Q: The target is an OsmC family peroxiredoxin from Chloroflexota, possibly just one domain of it: MSNVALKWTGEDSQLFIGRDSFGHVVLSGSWPKDDPNWQEWKALKPSDLLLLSLASCSGYDVVMILGRQRQKLTNLYINVEGKQASEPPYQFTDIHMHYILEGEDLDESKVARAIQLSEERYCSVAATIRGVAKITHSYEIK

The starting design is an 84-residue minibinder: MSPLQELKARVRELVESGEFKGMSLDDMEAIAKALAEEIVPDGSLKVDVFQLNMIVVFDIYYEGDPEVDEEKSAQLDVPAEDLQ

Computed backbone of the complex, before any changes:
């Protein structure tokens, strides 16, 4: 069972300190509370945390699967783009995950299978959100 | 019973009998690969063993198509604690 907590840091901000089930800390939101020159989130944007959790979950699977298949993966970068609905509450409707892999003699069919296994079966975040957002992927091997 | 389901069933029997307890992923994989070759001698039936968090996966598939298709693959998911 996962148990996480979030604490508001106080009235001068919309900034929050969170902890995961293991006590690891994240910071989300922004400050000052009513910044007249607002241009960007100064800590993690809440909806971006969802996209990052998806990338983390899938990236973990891909690295572990390819390692067991003796693929010499030296770098993995995952770009995640999320499209949101035009009306409140602006839920994600489409999420695309682009994997960029580097390594020595990577076997393309093994790469494709690892991504497919994660997305369709083993990534719990993907499984959780799939009913609301369509998840697609692409990849390139450098 | 397809070769995929036959291998899955045979691997499940080894898990349930305790044959894999304390065994490394490499050793379990070697046994599963030997069973695959016994069932389909031409080498077309593949099995890979990997661990994702607390799940040990026996991924059983035919070489070629990367899709996770019920006709071309089967997976046995085993809680890692069951293999201790």
């Amino acid at each position: 069972m996962s148990n996480v907590a979030l604490k508001w840091t106080g009235e001068d901000s919309q900034l929050f300190i969170g902890r995961d089930s293991f006590g690891h800390v994240v910071l989300s939101g922004s400050w000052p509370k009513d910044d007249p020159n607002w241009q960007e989130w100064k800590a993690l944007k809440p909806s971006d945390l969802l996209l990052l959790s998806l990338a983390s979950c899938s990236g973990y699977d891909v690295v572990m699967i390819l390692g067991r298949q003796r693929q010499k993966l030296t770098n993995l970068y995952i770009n995640v783009e999320g499209k949101q609905a035009s009306e409140p509450p602006y839920q994600f409707t489409d999420i695309h995950m682009h994997y960029i892999l580097e390594g020595e003699d990577l076997d393309e069919s093994k790469v494709a299978r690892a991504i497919q296994l994660s997305e369709e079966r083993y990534c719990s975040v993907a499984a959780t959100i799939r009913g609301v957002a369509k998840i697609t992927h692409s990849y390139e091997i450098k | 019973m397809s070769p995929l389901q036959e291998l899955k069933a045979r691997v499940r029997e080894l898990v349930e009998s305790g044959e894999f307890k304390g065994m490394s992923l490499d050793d379990m994989e070697a046994i599963a690969k030997a069973l695959a070759e016994e069932i389909v001698p031409d080498g077309s039936l593949k099995v890979d063993v990997f661990q994702l968090n607390m799940i040990v996966v026996f991924d059983i598939y035919y070489e070629g198509d990367p899709e996770v298709d019920e006709e071309k693959s089967a997976q046995l998911d085993v809680p890692a604690e069951d293999l201790q």

Where do they meet?

A: On a mostly helical target surface, where Y60, M64, I65, L117 and Y122 offer nonpolar contact and R68, R70, R113 and R121 carry positive charge. The binder covers it with three strands, their loops and its second helix. All structures and binding outcomes here are computed estimates, and none has been measured.

Q: The first mutant carries L25->I and D65->Q. Binder L25 rests on target R68, and binder D65 grazes target R113. In which direction do the edits push predicted binding?

A: Downward, so the start remains the running best. No reliable pose emerges, and the two edits cannot be judged separately.

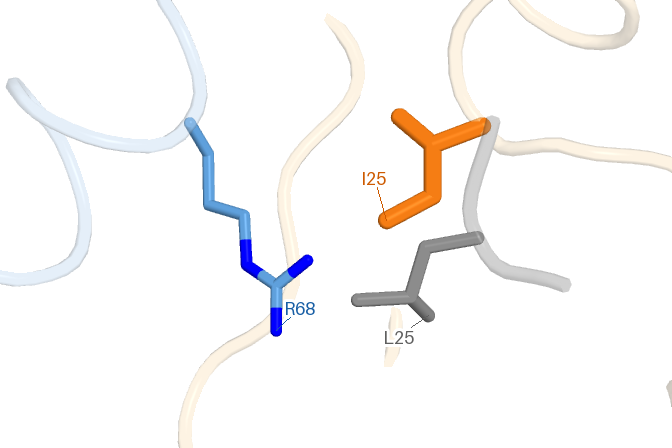
L25->I beside target R68, with the old side chain gray, the new one orange and target residues blue. The close-ups each come from a single predicted structure, whose polar contacts are dashed; only those that persist from model to model count as bonds in the text.

Q: Next come D26->R and D65->E. Binder D26 forms salt bridges with target R68 and R70, while D65 skims target R113. Does the modelled complex tighten or loosen?

A: It loosens, and both edits are dropped. The pose is uncertain, but an arginine facing two arginines plausibly turns attraction into repulsion.

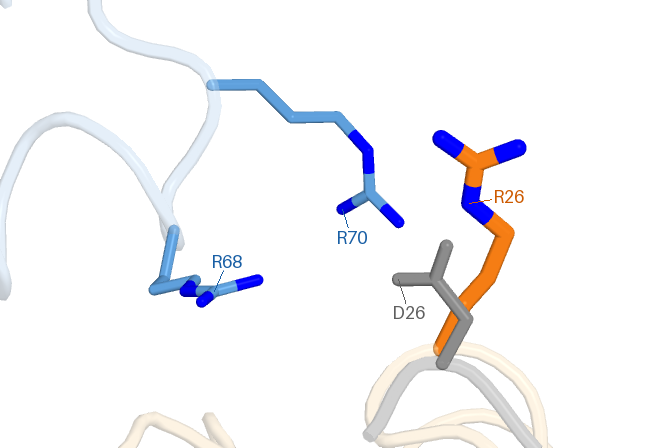
D26->R with target R68 and R70.

Q: F50, on the binder's first strand, lies against target I65, R68 and L117. Is this binder improved by F50->I?

A: It appears so in the prediction, and this becomes the running best. I50 keeps I65 and R68 and trades L117 for M64, while binder L52 lets go of I65. A smaller, branched side chain may fit better here, and isoleucine suits strands.

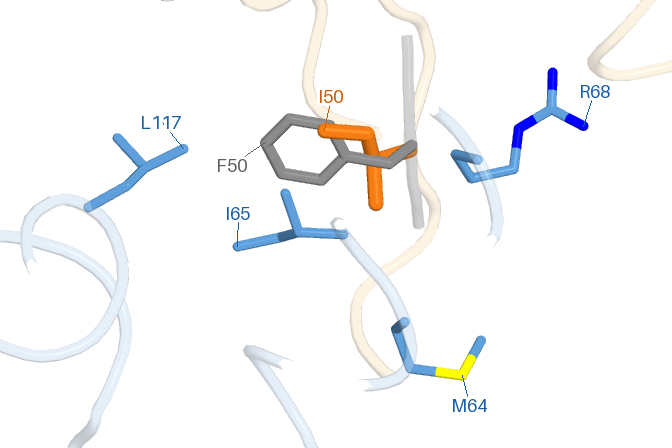
F50->I among target M64, I65, R68 and L117.

Q: Binder E29 pairs with target R68 and R70, and L52 nestles against target D61, M64 and Y122. Are E29->K and L52->F together likely to strengthen binding?

A: No, they are predicted to weaken it greatly. No dependable pose remains. The reversed charge, the bulkier ring or both could be responsible.

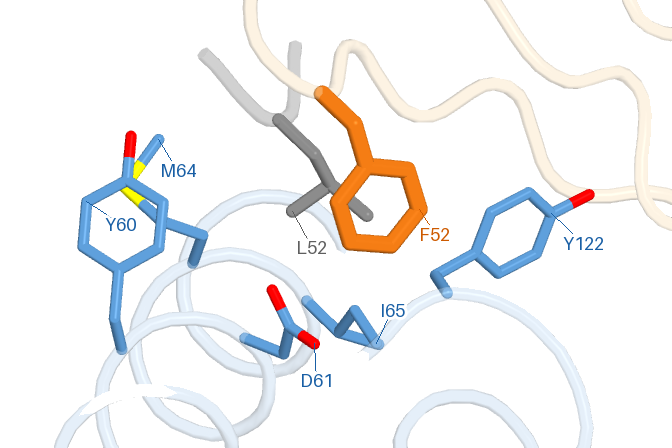
L52->F amid target Y60, D61, M64, I65 and Y122.

Q: Another mutant joins E29->K, at that same arginine pair, with D65->L, at the fringe of target R113. Which way does predicted binding move?

A: Downward, so neither is kept. K29 only brushes R68, and binder D26 loses its bridge to R70. L65 just grazes target S109 and R113. The broken charge pairs are a likely cause, though not an isolated one.

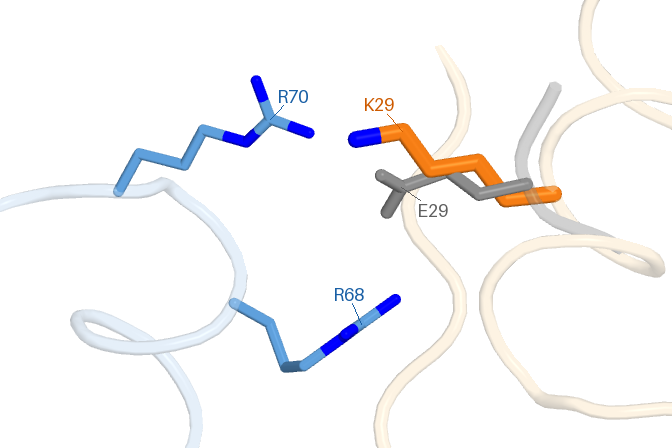
E29->K with target R68 and R70.

Q: D26->E lengthens the acid bridging target R68 and R70, and Q51->V replaces a residue hardly touching target Y60 and M64. Does the modelled complex tighten or loosen?

A: It loosens sharply, with no trustworthy pose. The charge is preserved, so the acid's reach may matter, or Q51 may do more than its contacts suggest.

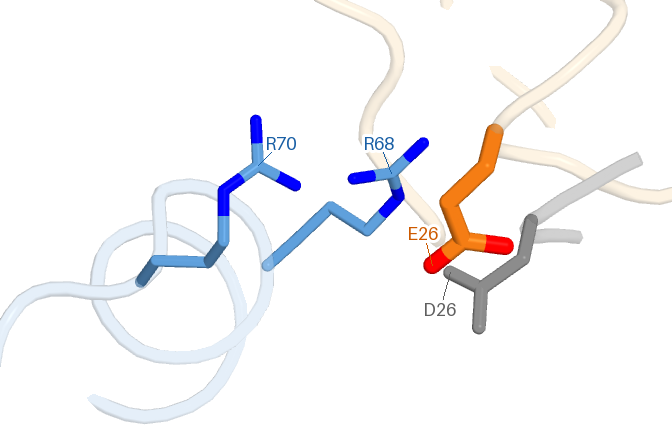
D26->E with target R68 and R70.

Q: D77, on the binder's third strand, forms a salt bridge with target R121 and both hydrogen-bonds to and leans on target Y122. Is the binder improved by D77->K?

A: It appears not; predicted binding is about the same, and the running best stands. K77 still leans on Y122 and hydrogen-bonds to the backbone of R121. Binder P66 and V68 gain contacts while Q75 loses some. The salt bridge seems replaceable.

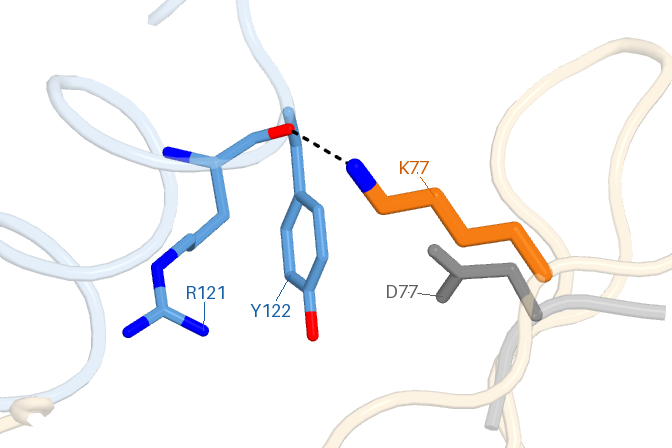
D77->K with target R121 and Y122.

Q: Binder D59 makes a salt bridge with target R113, and E63 sits near the similarly charged target D107. Are D59->S and E63->H likely to strengthen binding?

A: No, the model suggests they weaken it. S59 offers R113 only a hydrogen bond, and H63 has no lasting contact. Losing the bridge may outweigh any relief from repulsion.

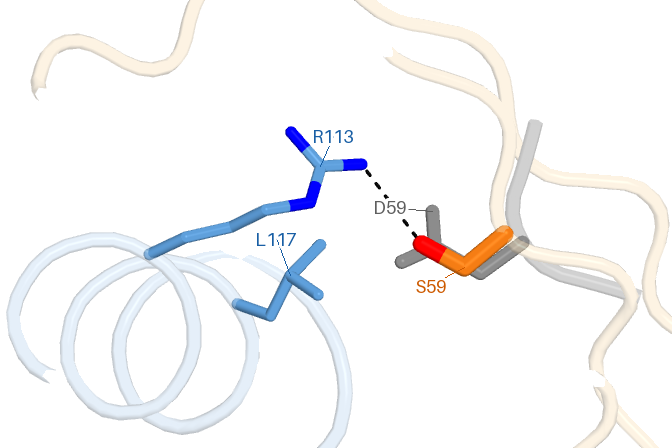
D59->S with target R113 and L117.

Q: N53, in a binder loop, hydrogen-bonds through its backbone to target Y60. In which direction does N53->L push predicted binding?

A: Steeply downward, and the pose becomes unreliable. Leucine has the same backbone atoms, so the cause may be loop shape: asparagine adopts turn conformations that most residues find costly.

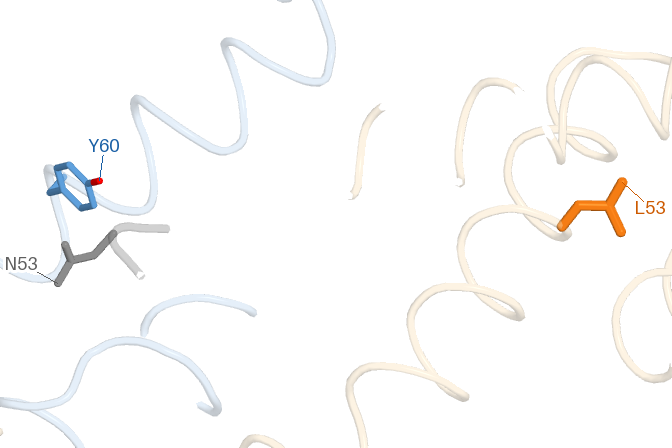
N53->L near target Y60, overlaid on the earlier design's pose.

Q: D65->N alters the slight contact with target R113, and D77->M replaces the acid bonded to target R121 and Y122. Does the modelled complex tighten or loosen?

A: It loosens. N65 still grazes R113, M77 lies against R121 and Y122 without polar bonds, and binder D26 loses target R70. Since lysine is tolerated at 77, the missing salt bridge there is an unconvincing explanation alone.

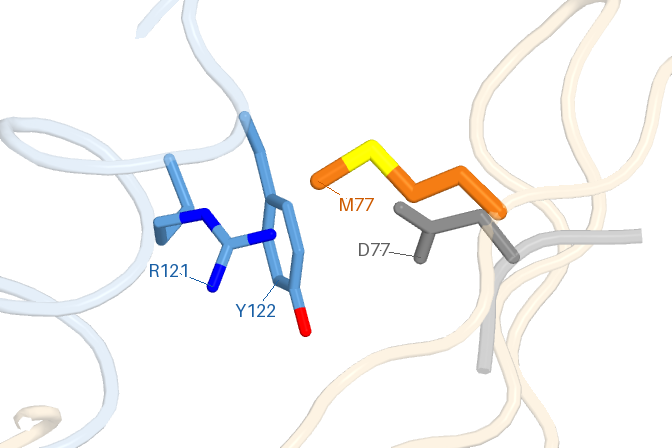
D77->M with target R121 and Y122.

Q: Binder E29 bridges to target R68 and R70, and D48 touches and hydrogen-bonds to target Q69. Is the binder improved by E29->D with D48->A?

A: It appears not; predicted binding worsens greatly, with no credible pose. The shorter acid may fall short of the arginines, and alanine's side chain cannot hydrogen-bond, but their shares are unknown.

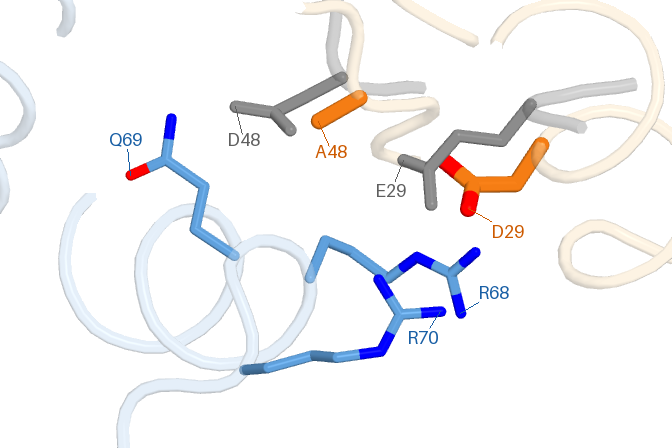
E29->D and D48->A with target R68, Q69 and R70.

Q: Binder Y61 rests against target R113, and Q75 against target L117 and R121. Are Y61->A and Q75->Y likely to strengthen binding?

A: No, a large weakening is predicted. A61 scarcely reaches R113. Y75 keeps the old partners and adds packing and a hydrogen bond with R113, yet a ring there apparently cannot substitute for one at 61.

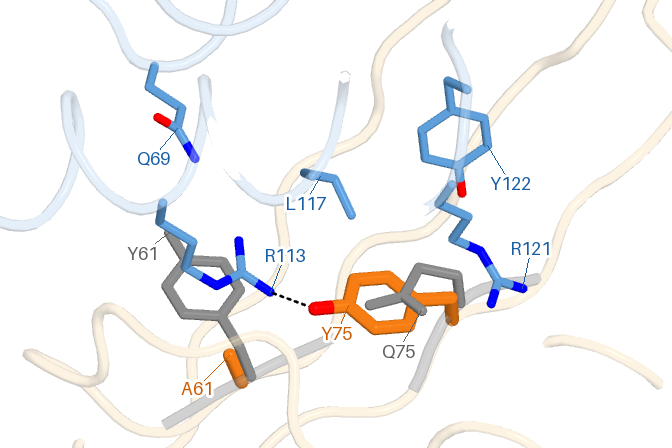
Y61->A and Q75->Y with target Q69, R113, L117, R121 and Y122.

Q: Binder K46 has no steady target contact, and D65 skims target R113. Which way do K46->E and D65->S push predicted binding?

A: Upward, and both enter the running best. E46 lightly touches target K110, and the backbones of binder S65 and E67 hydrogen-bond to R113. Binder D59 and P66 gain packing on target L117 and A112 respectively, while D48 loses its hydrogen bond to Q69. Better charge matching, a resettled loop or both could explain the gain.

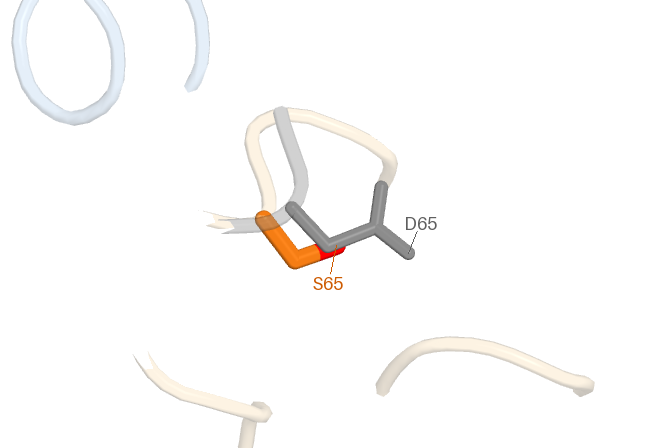
D65->S, with no target residue near enough to be drawn.

Q: N53->A puts a small side chain where the binder's backbone bonds to target Y60. Does the modelled complex tighten or loosen?

A: It loosens greatly, leaving no convincing pose. With leucine and alanine both costly, bulk is an unlikely cause, and the loop probably relies on asparagine's shape or polarity.

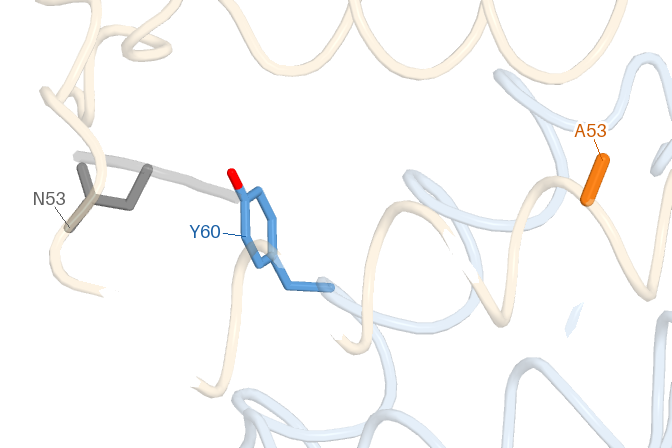
N53->A near target Y60, overlaid on the earlier design's pose.

Q: Y61->D exchanges the ring lying on target R113 for an acid. Is the binder improved?

A: It appears not; predicted binding is far worse and the pose is unresolved. An opposite charge seems a poor replacement for a broad aromatic face against arginine.

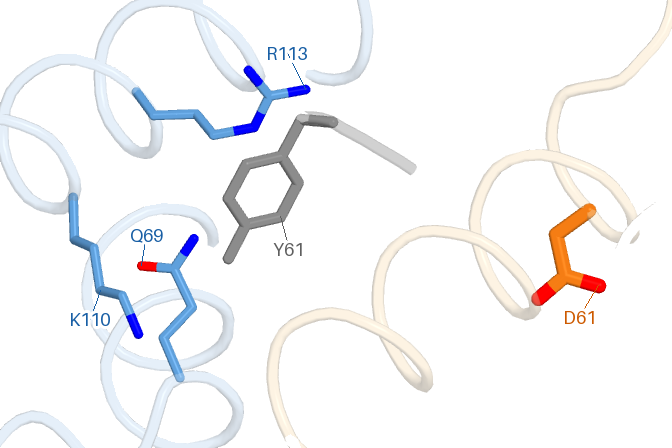
Y61->D near target Q69, K110 and R113, overlaid on the earlier design's pose.

Q: Binder L52 now contacts target Y60, D61, M64 and Y122, and P66 sits on target S109 and A112. Are L52->Y and P66->I likely to strengthen binding?

A: No, they are expected to weaken it severely. Y52 trades Y60 for I65, and I66 keeps only A112. Binder N53 loses its bond to Y60, and S73 its bond to target R113. The ring may displace the neighboring loop, though losing proline could also contribute.

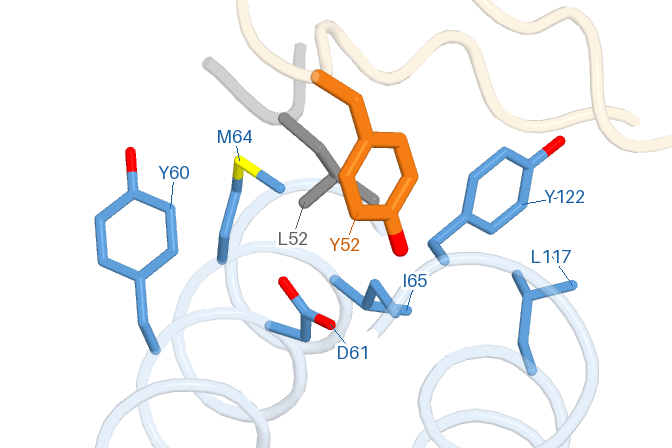
L52->Y amid target Y60, D61, M64, I65, L117 and Y122.

Q: In which direction does Y61->R, again replacing the ring on target R113, push predicted binding?

A: Far downward. R61 still lies on R113 but brings positive charges together, and binder D59, P66 and V68 each lose a contact, although V68 gains R113. Given the alanine and aspartate mutants, the missing ring is probably the shared problem.

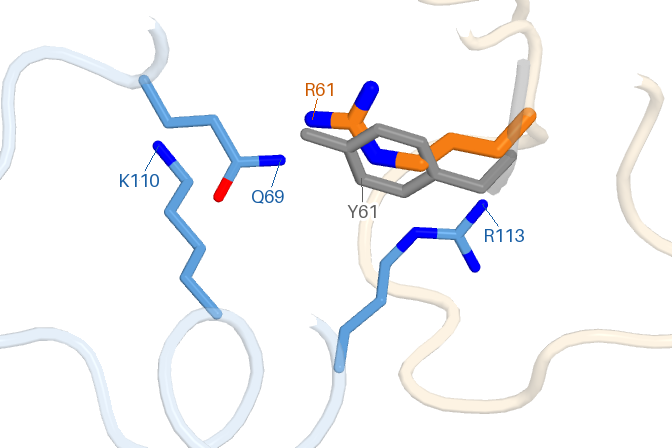
Y61->R with target Q69, K110 and R113.

Q: L52->K changes the leucine among target Y60, D61, M64 and Y122, and P66->Y the proline on target S109 and A112. Does the modelled complex tighten or loosen?

A: It loosens greatly. K52 gains a salt bridge with D61 and a hydrogen bond to the backbone of Y122, but leaves Y60 and M64. Y66 lies on A112 and R113, and binder N53 again loses Y60. The new polar bonds apparently cannot repay the lost fit, though either edit may contribute.

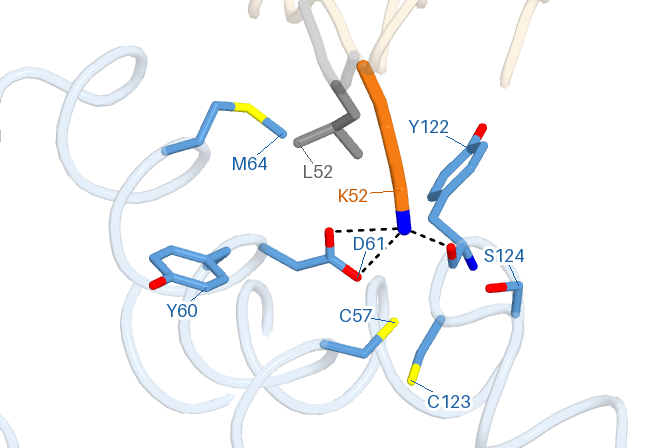
L52->K with target C57, Y60, D61, M64, Y122, C123 and S124.

Q: Is the binder improved by L52->F alone, in that same spot among target Y60, D61, M64 and Y122?

A: It appears not; predicted binding falls sharply. F52 picks up I65 but gives up Y60 and M64, and binder N53 loses its backbone bond, as with tyrosine and lysine. Leucine's shape probably lets both residues reach Y60.

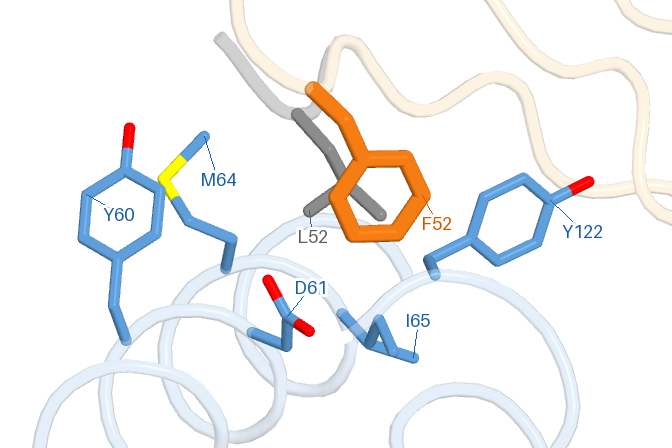
L52->F amid target Y60, D61, M64, I65 and Y122.

Q: Which design is best overall?

A: The one carrying K46->E, F50->I and D65->S, predicted to bind far better than the start, with a confidently modelled interface: MSPLQELKARVRELVESGEFKGMSLDDMEAIAKALAEEIVPDGSLEVDVIQLNMIVVFDIYYEGSPEVDEEKSAQLDVPAEDLQ

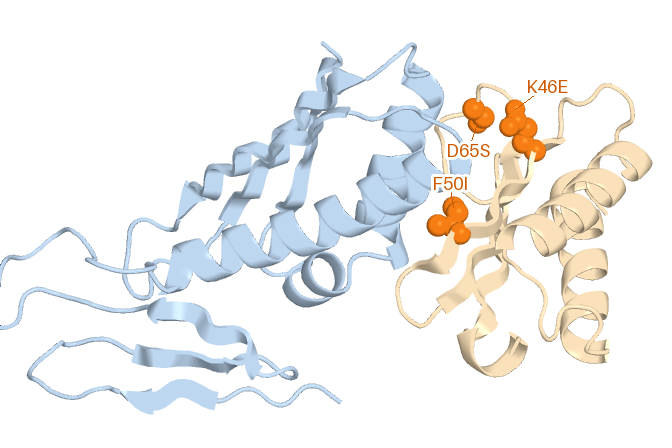
The final complex, with the target pale blue, the binder pale orange and side chains changed from the start as orange spheres.

Q: What does this target want from a binder?

A: The predictions favor branched nonpolar side chains on the first strand: isoleucine at 50 against target I65 and R68, and leucine at 52 against target Y60, D61, M64 and Y122. They also favor asparagine at 53, whose backbone bonds to Y60, and tyrosine at 61 against target R113.

On evidence from paired edits only, they favor binder D26 and E29 facing target R68 and R70, D59 facing R113, and E46 together with S65. Position 77 accepts aspartate or lysine.

They argue against rings at 50 or 52, lysine at 52, replacing N53 or Y61, and positive charges at 26 or 29. Even acid-for-acid swaps at those last two positions deserve caution, since both appear only in mutants predicted to bind far worse.